The target is redox-active disulfide protein 2 from Bacillota: MNRVYKVLGSGCAKCQKLEENLKEALSQNGENAEVEHVTDFAEIARYGVMSTPALVVDENVVSMGKVLTVDEIKNII

The starting binder is a nanobody, numbered sequentially along its chain: QVQLVESGGGLVQPGGSLRLSCAASGFSSSGLILLDMGWFRQAPGQGLEAVAAINLNRGSLYYADSVKGRFTISRDNSKNTLYLQMNSLRAEDTAVYYCAAEGVSEEDGDTHYIYWGQGTLVTVSS

A model of the two together, with the target as the first chain:
Amino acid sequence: MNRVYKVLGSGCAKCQKLEENLKEALSQNGENAEVEHVTDFAEIARYGVMSTPALVVDENVVSMGKVLTVDEIKNII
Amino acid sequence: QVQLVESGGGLVQPGGSLRLSCAASGFSSSGLILLDMGWFRQAPGQGLEAVAAINLNRGSLYYADSVKGRFTISRDNSKNTLYLQMNSLRAEDTAVYYCAAEGVSEEDGDTHYIYWGQGTLVTVSS
Repeated sequence: MNRVYKVLGSGCAKCQKLEENLKEALSQNGENAEVEHVTDFAEIARYGVMSTPALVVDENVVSMGKVLTVDEIKNII
Repeated sequence: QVQLVESGGGLVQPGGSLRLSCAASGFSSSGLILLDMGWFRQAPGQGLEAVAAINLNRGSLYYADSVKGRFTISRDNSKNTLYLQMNSLRAEDTAVYYCAAEGVSEEDGDTHYIYWGQGTLVTVSS
């Protein structure tokens, strides 16, 4: 099955940019994956992150508090 | 500088009630705009569960299905204090309850931070 990626954040410009970079990185890697943007505070905080935007891969928080570049994302996923 | 201090936990019998408080301080002096607050809980050996939350600007509410009709979240605007009224308590409500709050930094280009209290233990047992 495809991996599930989540962008945690209230929908600010940084959150949108991280999501765009994630989708581009997945496209460059040829990965067919689910991408979800989680905006509700209750859901975001459940992950235990201390800052947003945050990136989650298959329920594991891999980054918080920064807008990863496409290359940085490719090195993580 | 930002502090969240929970209180009101304790031992209570099933069917009983407790009221939790969370006093928030230090957001304005730290350059943060307070956005959302909520209650989360963690039972022994379990993950963190969102219990209830409130968006302070819009007043919109969230409740976990397991607590709807029994718990009420509210806020005292004058004291920056969040409350959780817990009625009809059950054994499965036993957990450490945490207050959490989201703030946004105007100076950090819309960076959002989440702050957590130390937790208060609620035990529901005969």

All structures and binding effects described here are computed predictions rather than measurements.

## Mutant 1: positions 38, 108 and 110

On introducing G38→N, D108→E and D110→Y into the binder, predicted binding goes down sharply. In the starting design, G38 in CDR1 lies just within reach of target F41. In CDR3, D108 makes a backbone hydrogen bond to target K14, and D110 grazes target C12, A13 and K14. The mutant cannot be placed reliably on the target, so the loss cannot be traced to one mutation. The starting design remains the template, the best design so far on which each mutant is built.

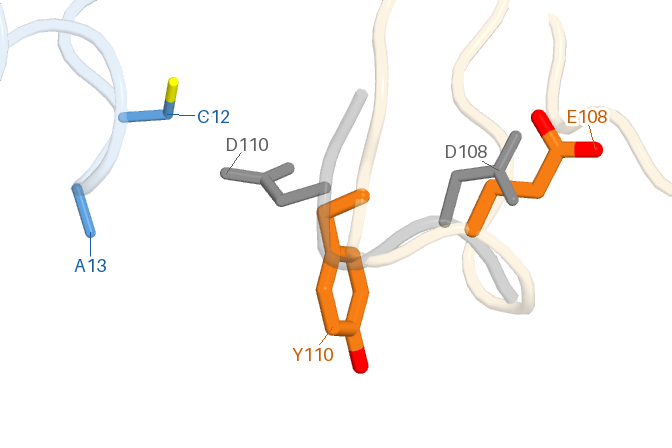
D110→Y and D108→E are laid onto the earlier pose near target C12 and A13, with old side chains in gray, new ones in orange and target residues in blue. Each close-up shows one of several predicted models, with close polar atoms joined by dashes; some don't hold up in repeat predictions, and the text doesn't count them.

## Mutant 2: position 112

Carrying H112→Y, the nanobody is predicted to be a stronger binder than the template. Both residues form a main-chain hydrogen bond with the backbone of target T52. The differences appear nearby: binder D110 gains contact with target A13 and a hydrogen bond to the backbone of target K14, while binder Y113 loses contact with target S51. The tyrosine may therefore act indirectly, by adjusting how CDR3 sits. This mutant becomes the template.

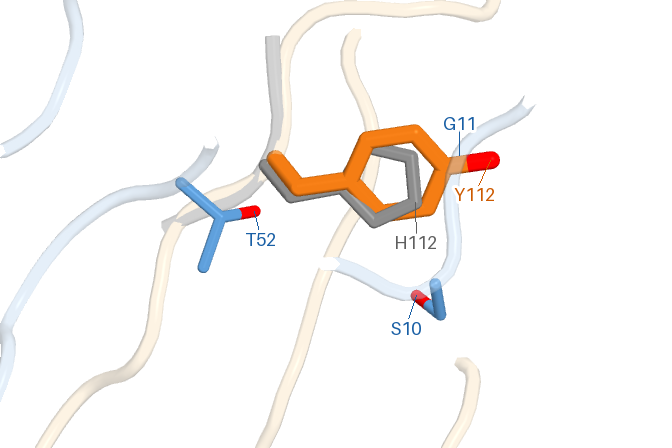
H112→Y is shown with target S10, G11 and T52.

## Mutant 3: position 112

With Y112→R in place, predicted binding falls. Arginine keeps the backbone pairing with target T52 and adds a hydrogen bond to target S10, but binder D110 loses its bond to the backbone of target K14. The added polar contact apparently does not repay the cost of accommodating a long, charged side chain. The template keeps Y112.

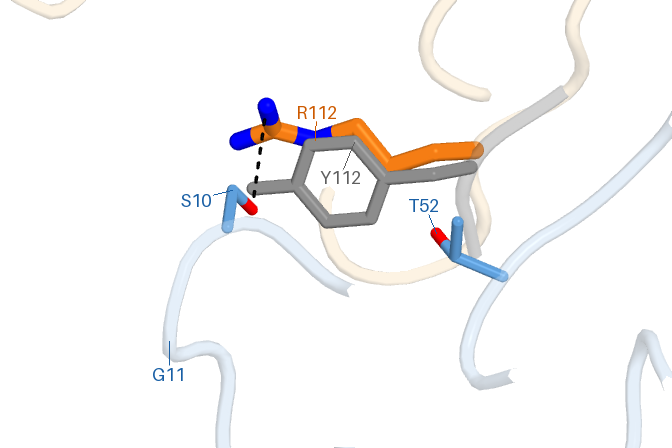
Y112→R is shown beside target S10, G11 and T52.

## Mutant 4: positions 101, 109 and 112

Tighter binding to the target is computed for A101→M, G109→P and Y112→H together. A101 only brushes target F41, and neither M101 nor either residue at 109 touches the target consistently. The restored histidine keeps the backbone pairing with target T52. Binder Y113 regains target S51, while D110 gives up its bond to the backbone of target K14.

These contacts do not explain the gain. Since the mutant differs from the starting design only by M101 and P109, one or both presumably help, perhaps through proline stiffening the loop or methionine supporting its base. This mutant becomes the template.

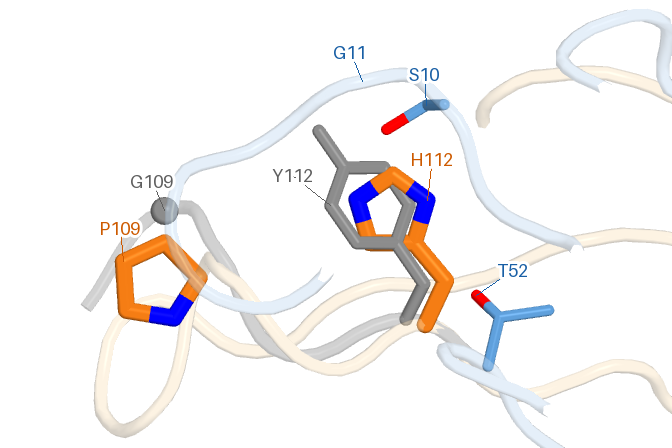
Y112→H and G109→P are shown with target S10, G11 and T52.

## Mutant 5: positions 36, 110 and 113

Against the target, the mutant with D36→E, D110→G and Y113→R is predicted to perform far worse than the template. Position 36 still rests against target F41. Glycine at 110, however, keeps only a trace of the aspartate's packing against target C12 and K14, and R113 merely skims target M50 and S51, where tyrosine lay against S51. Binder I114 also loses target A45. A looser CDR3 is a plausible cause, and the template is retained.

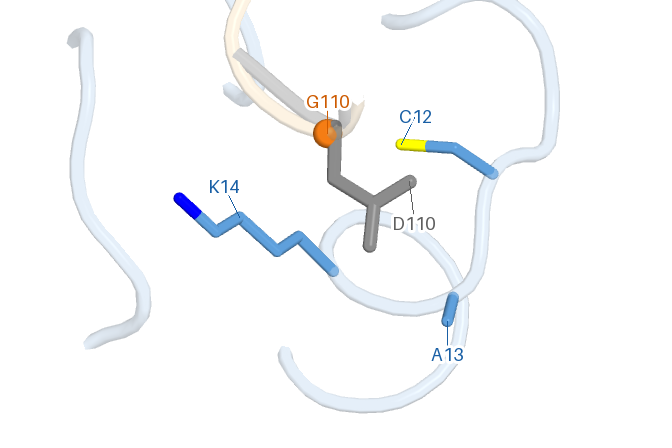
D110→G is shown with target C12, A13 and K14.

## Mutant 6: positions 36, 53 and 100

The mutant with D36→Y, A53→W and A100→M, set against the template, is a much weaker binder in the prediction. All three enlarged side chains press on target F41, which the two alanines scarcely reached, and W53 also meets target A42. Binder I114 gains target V49, but framework F40 loses target A42 and R46, and framework A50 loses target A42. The combined bulk may push the target helix away from the framework. None of the mutations is kept.

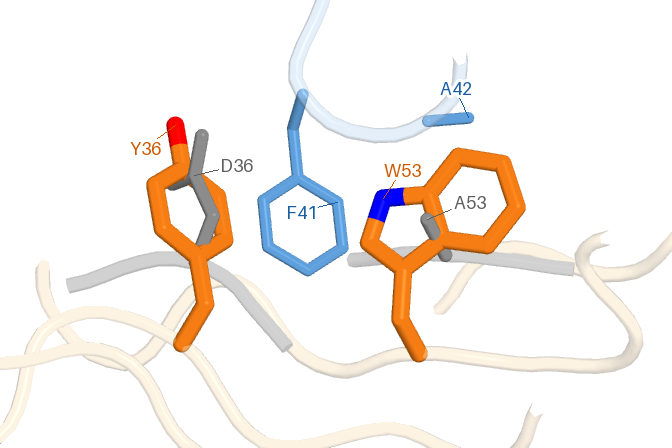
A53→W and D36→Y are shown with target F41 and A42.

## Mutant 7: positions 37, 110 and 112

For M37→V, D110→F and H112→Q, predicted binding goes down steeply. Position 37 stays at the fringe of target F41. Q112 retains the backbone pairing and adds hydrogen bonds to target S10 and T52, whereas F110 keeps target K14 but loses C12. Binder F40 also parts from target R46. Removing the aspartate beside a lysine may be costly, although this mutant does not isolate that effect. The template is unchanged.

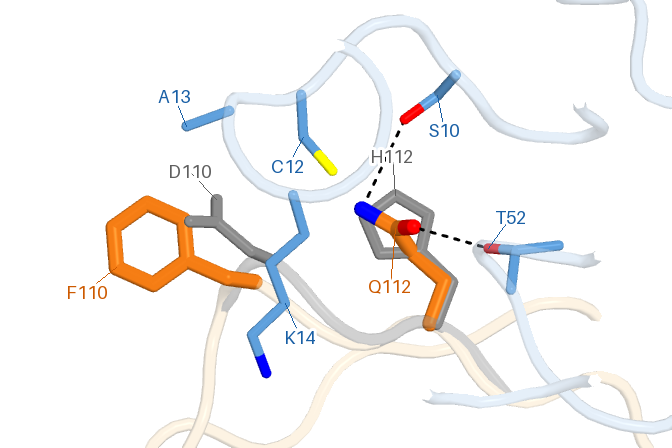
D110→F and H112→Q are shown among target S10, C12, A13, K14 and T52.

## Mutant 8: position 112

Carrying H112→E alone, the nanobody is expected to bind far more weakly than the template. Glutamate preserves the backbone pairing and adds hydrogen bonds to target S10 and T52, while binder I114 loses target A45. As with arginine, extra hydrogen bonds accompany a poorer result. A charge of either sign may be expensive to withdraw from water here, and the aromatic rings of histidine and tyrosine seem better suited. H112 stays.

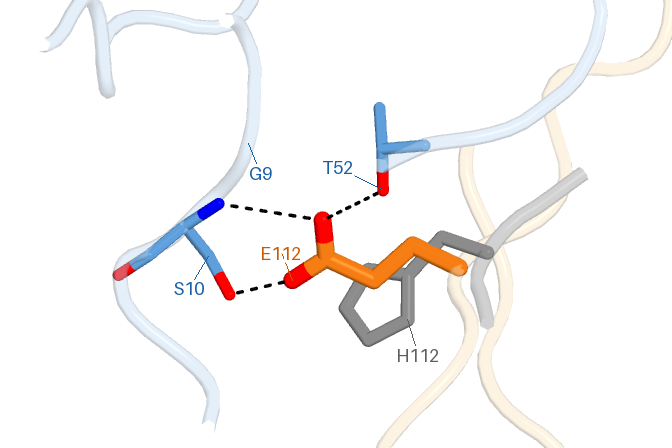
H112→E is shown with target G9, S10 and T52.

## Mutant 9: position 110

With D110→T in place, modelled binding falls a long way. Threonine still touches target K14 but no longer lies against C12. The effects spread: binder F40 loses target R46, Y113 loses target S51, and W116 loses its hydrogen bond to the backbone of target V49. This single mutation suggests that the aspartate helps seat the binder, plausibly because its negative charge suits the lysine and the start of the target helix. D110 stays.

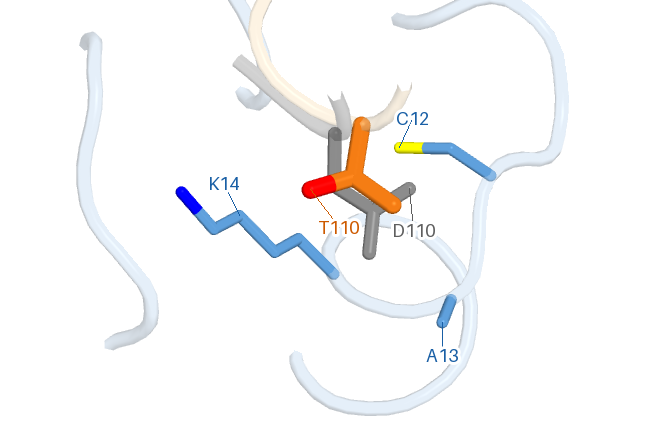
D110→T is shown beside target C12, A13 and K14.

## Mutant 10: position 110

Much weaker binding is computed for D110→R. Arginine likewise keeps target K14 and loses C12, and binder I114 slips from target A45. A positive charge next to the lysine is probably unfavorable, but neutral threonine also fares badly, so the simpler inference is that the aspartate itself is missed. The template is retained.

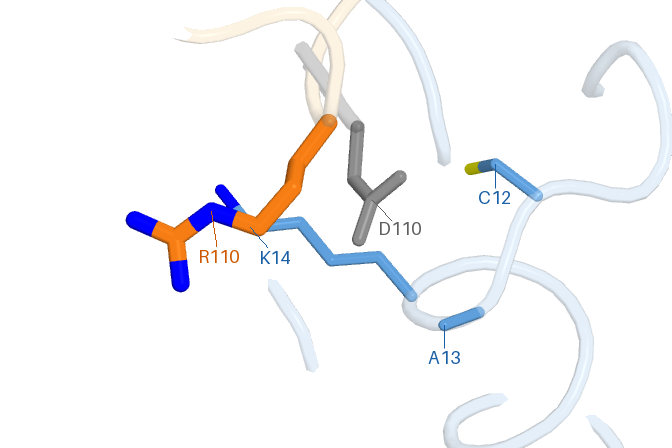
D110→R is shown with target C12, A13 and K14.

## Mutant 11: positions 100, 102 and 114

Against the target, the combination of A100→F, E102→W and I114→V is predicted to perform far below the template. All three original CDR3 residues border target F41, A100 only lightly. I114 also contacts target A45 and M50 and pairs with the backbone of M50. No dependable complex emerges for the mutant, so crowding by two large rings and poorer filling by valine remain conjectures. The mutations are discarded.

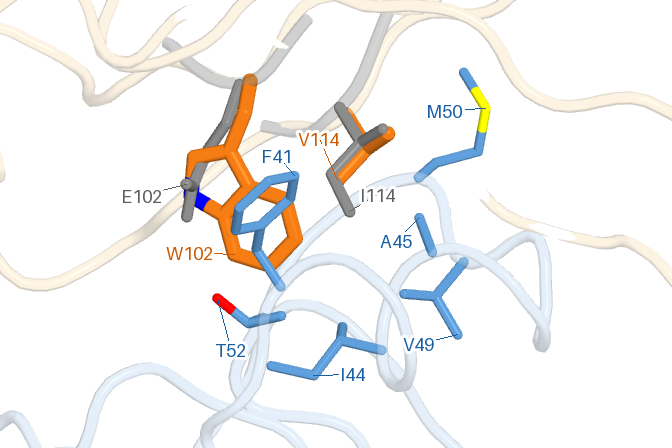
I114→V and E102→W are shown with target F41, I44, A45, V49, M50 and T52.

## Mutant 12: positions 36, 62 and 114

The mutant with D36→L, Y62→V and I114→Q, set against the template, is a far weaker predicted binder. In the template, D36 meets target F41, Y62 in CDR2 meets target A42, and I114 sits among nonpolar target side chains. A polar glutamine would suit that patch poorly, and valine has less reach than tyrosine, but the mutant's position on the target is too uncertain to confirm either idea. The template stands.

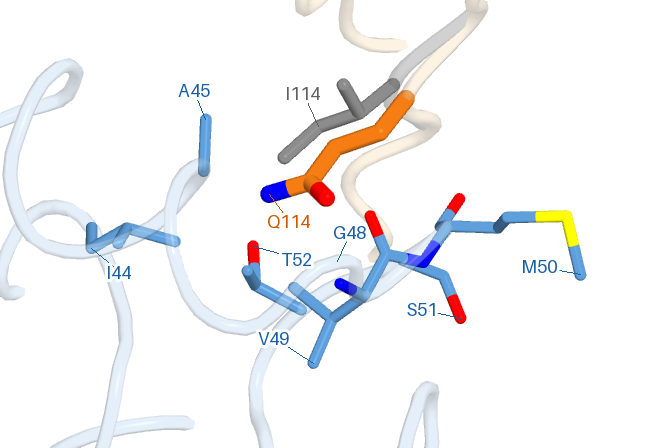
I114→Q is laid onto the earlier pose among target I44, A45, G48, V49, M50, S51 and T52.

## Mutant 13: position 57

For N57→R, predicted binding stays about where it was. Neither side chain at this CDR2 position makes lasting contact with the target, which probably explains the tolerance. Binder F40 loses target R46 without evident penalty, suggesting that this contact is dispensable. The template keeps N57.

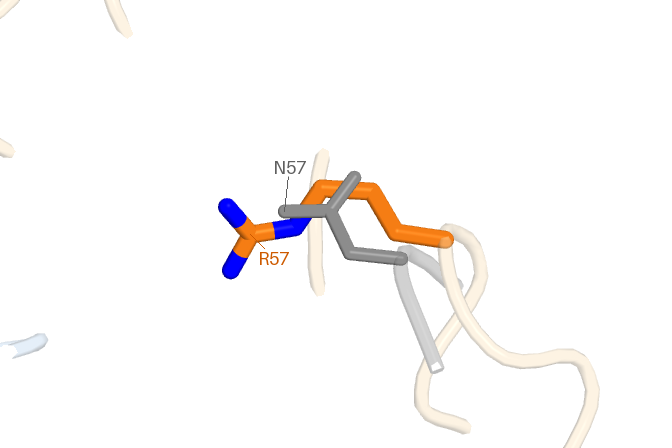
N57→R is shown with no target residue near enough to be drawn.

## Mutant 14: positions 58, 62 and 110

Carrying R58→K, Y62→K and D110→I, the nanobody is predicted to be a much weaker binder than the template. Position 58 loses a glancing contact with target D40, and position 62 trades packing against target A42 for a salt bridge with target D40. Binder W116 loses its bond to the backbone of target V49. I110 contacts both target C12 and K14, as aspartate does, so any share it has in the loss may reflect the missing charge. The mutations are not carried forward.

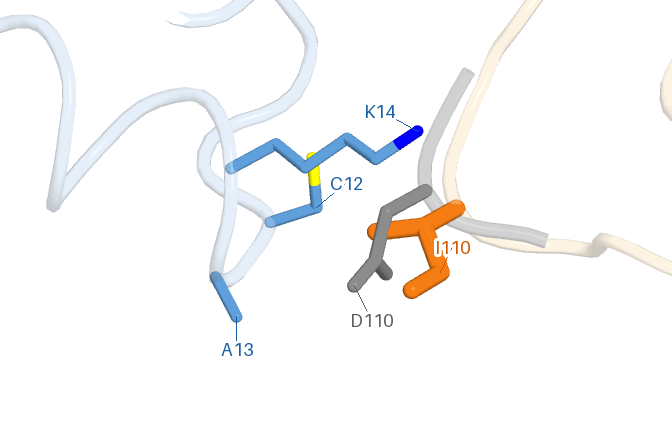
D110→I is shown beside target C12, A13 and K14.

## Mutant 15: positions 36, 111 and 114

With D36→E, T111→S and I114→Q in place, predicted binding falls sharply. These positions supply a contact with target F41, a hydrogen bond to target K14 and the nonpolar packing around target M50, respectively. The mutant has no well-defined binding mode. I114→Q is chemically the largest change and is shared with mutant 12, which makes it a suspect, though it is not tested alone. The template is unchanged.

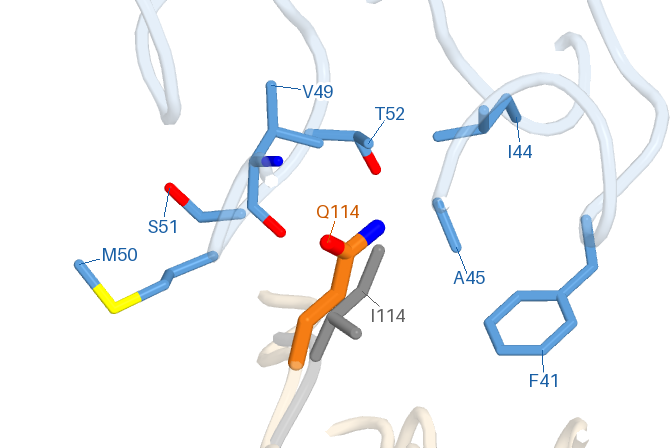
I114→Q is overlaid on the earlier pose with target F41, I44, A45, V49, M50, S51 and T52.

## Mutant 16: positions 53, 111 and 112

Far weaker binding is computed for A53→F, T111→Y and H112→E. In the template, A53 lies at the edge of target F41 and A42, T111 hydrogen-bonds to target K14, and H112 pairs with target T52. The new contacts cannot be assigned reliably. H112→E is already damaging by itself, so little can be concluded about the two aromatic mutations. None is kept.

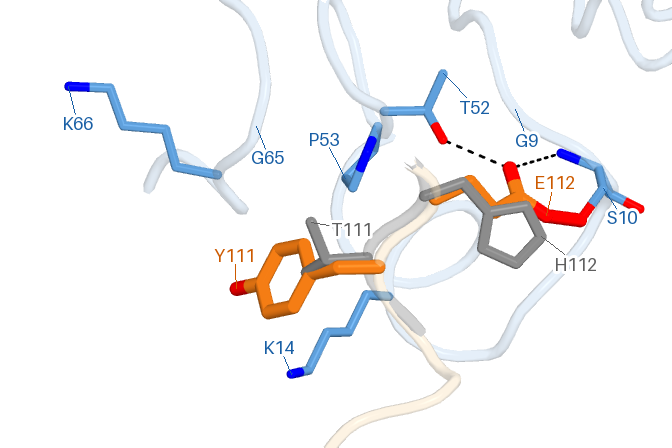
H112→E and T111→Y are shown with target G9, S10, K14, T52, P53, G65 and K66.

## Mutant 17: positions 36, 38 and 108

Against the target, the mutant with D36→L, G38→K and D108→S is expected to perform much worse than the template. Serine cannot reproduce the salt bridge from D108 to target K14, and lysine introduces length and charge where glycine lay close to target F41, beside D36. Either could be disruptive, but no trustworthy arrangement of the complex is available to distinguish them from the effect of L36. The template is retained.

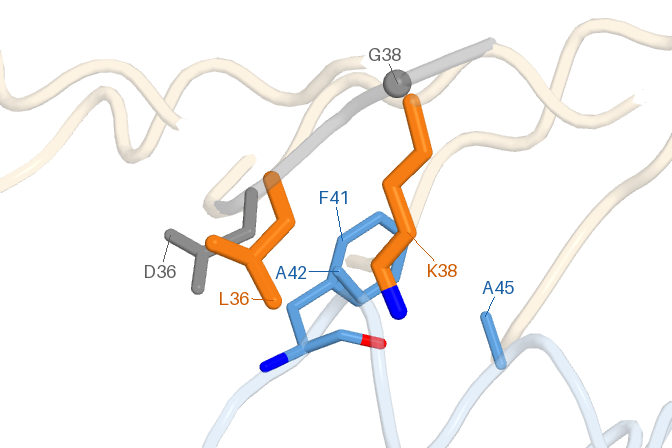
D36→L and G38→K are laid onto the earlier pose near target F41, A42 and A45.

## Mutant 18: positions 28, 36 and 57

The mutant with S28→A, D36→H and N57→R, set against the template, is a stronger predicted binder. Positions 28 and 57 have no persistent target contact before or after. H36 lies against target F41 as the aspartate did, and binder A53 now closes on that ring too, while binder F40 loses target R46. Because N57→R alone changes little and A28 lacks a target partner, histidine is the likeliest contributor, perhaps as a better neighbor for a phenyl ring than a carboxylate. Its effect is not isolated, however. All three mutations enter the template.

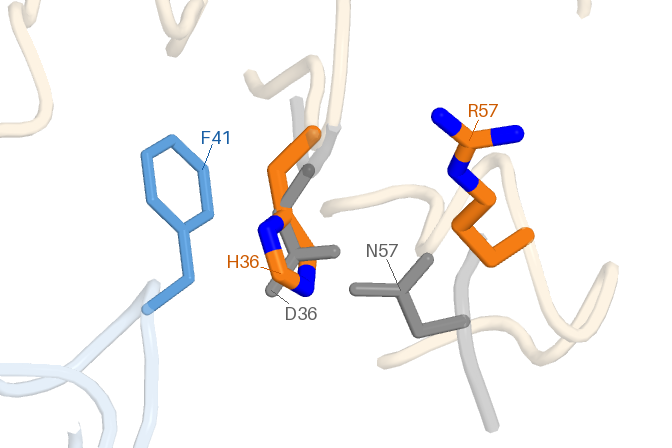
D36→H and N57→R are shown with target F41.

## Mutant 19: positions 102, 108 and 111

On introducing E102→D, D108→T and T111→L, predicted binding goes down greatly. D102 still reaches target F41, but T108 forfeits the salt bridge to target K14, and L111 replaces a hydrogen bond to that lysine with a faint contact. Binder Y113 loses target S51, while I114 gains target V49. Depriving the lysine of two polar partners is the most plausible cause. The template stands.

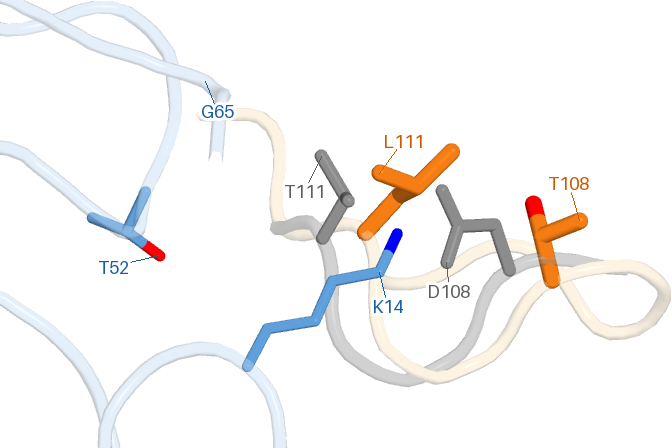
T111→L and D108→T are shown with target K14, T52 and G65.

## The final design and the target's preferences

The best design overall is mutant 18: QVQLVESGGGLVQPGGSLRLSCAASGFASSGLILLHMGWFRQAPGQGLEAVAAINLRRGSLYYADSVKGRFTISRDNSKNTLYLQMNSLRAEDTAVYYCAMEGVSEEDPDTHYIYWGQGTLVTVSS

It carries S28→A, D36→H, N57→R, A101→M and G109→P. It is predicted to bind far better than the starting design, and its interface is modelled with confidence.

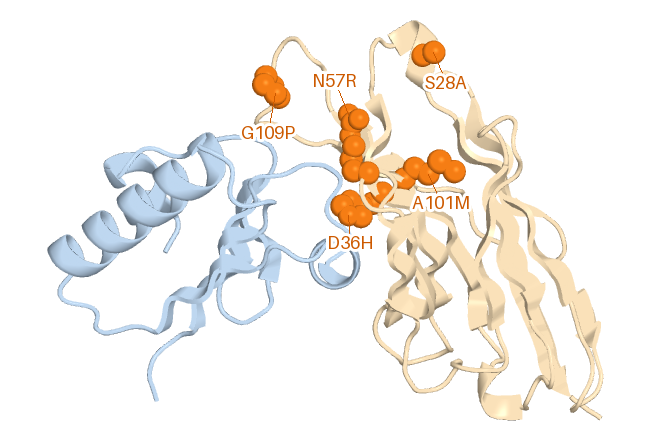
The whole final complex is shown with the target in pale blue, the binder in pale orange and the side chains that differ from the start as orange spheres.

The predictions favor a binder that surrounds target K14 with acidic and polar side chains: D108 for a salt bridge, T111 for a hydrogen bond, and D110 against target C12 and K14. The evidence is strongest for D110, since every mutant replacing it fares far worse, including two single mutants.

Along the target loop from V49 to T52, they favor hydrogen bonds to the target backbone from binder H112, I114 and W116, with Y113 against target S51. Position 112 suits histidine or tyrosine, and arginine and glutamate are best avoided despite their extra hydrogen bonds. Position 114 appears to need its nonpolar isoleucine, although that evidence comes only from combined mutations.

At the target helix bearing F41, A42, A45 and R46, they favor a close fit from binder H36, F40, L48, A50, A53, Y62 and E102. Keeping binder positions 38, 53 and 100 small seems prudent, as every combination that enlarges them lowers predicted binding. Of the five retained mutations, only D36→H contacts the target steadily, so the predictions favor preserving the established contacts and varying the residues around them.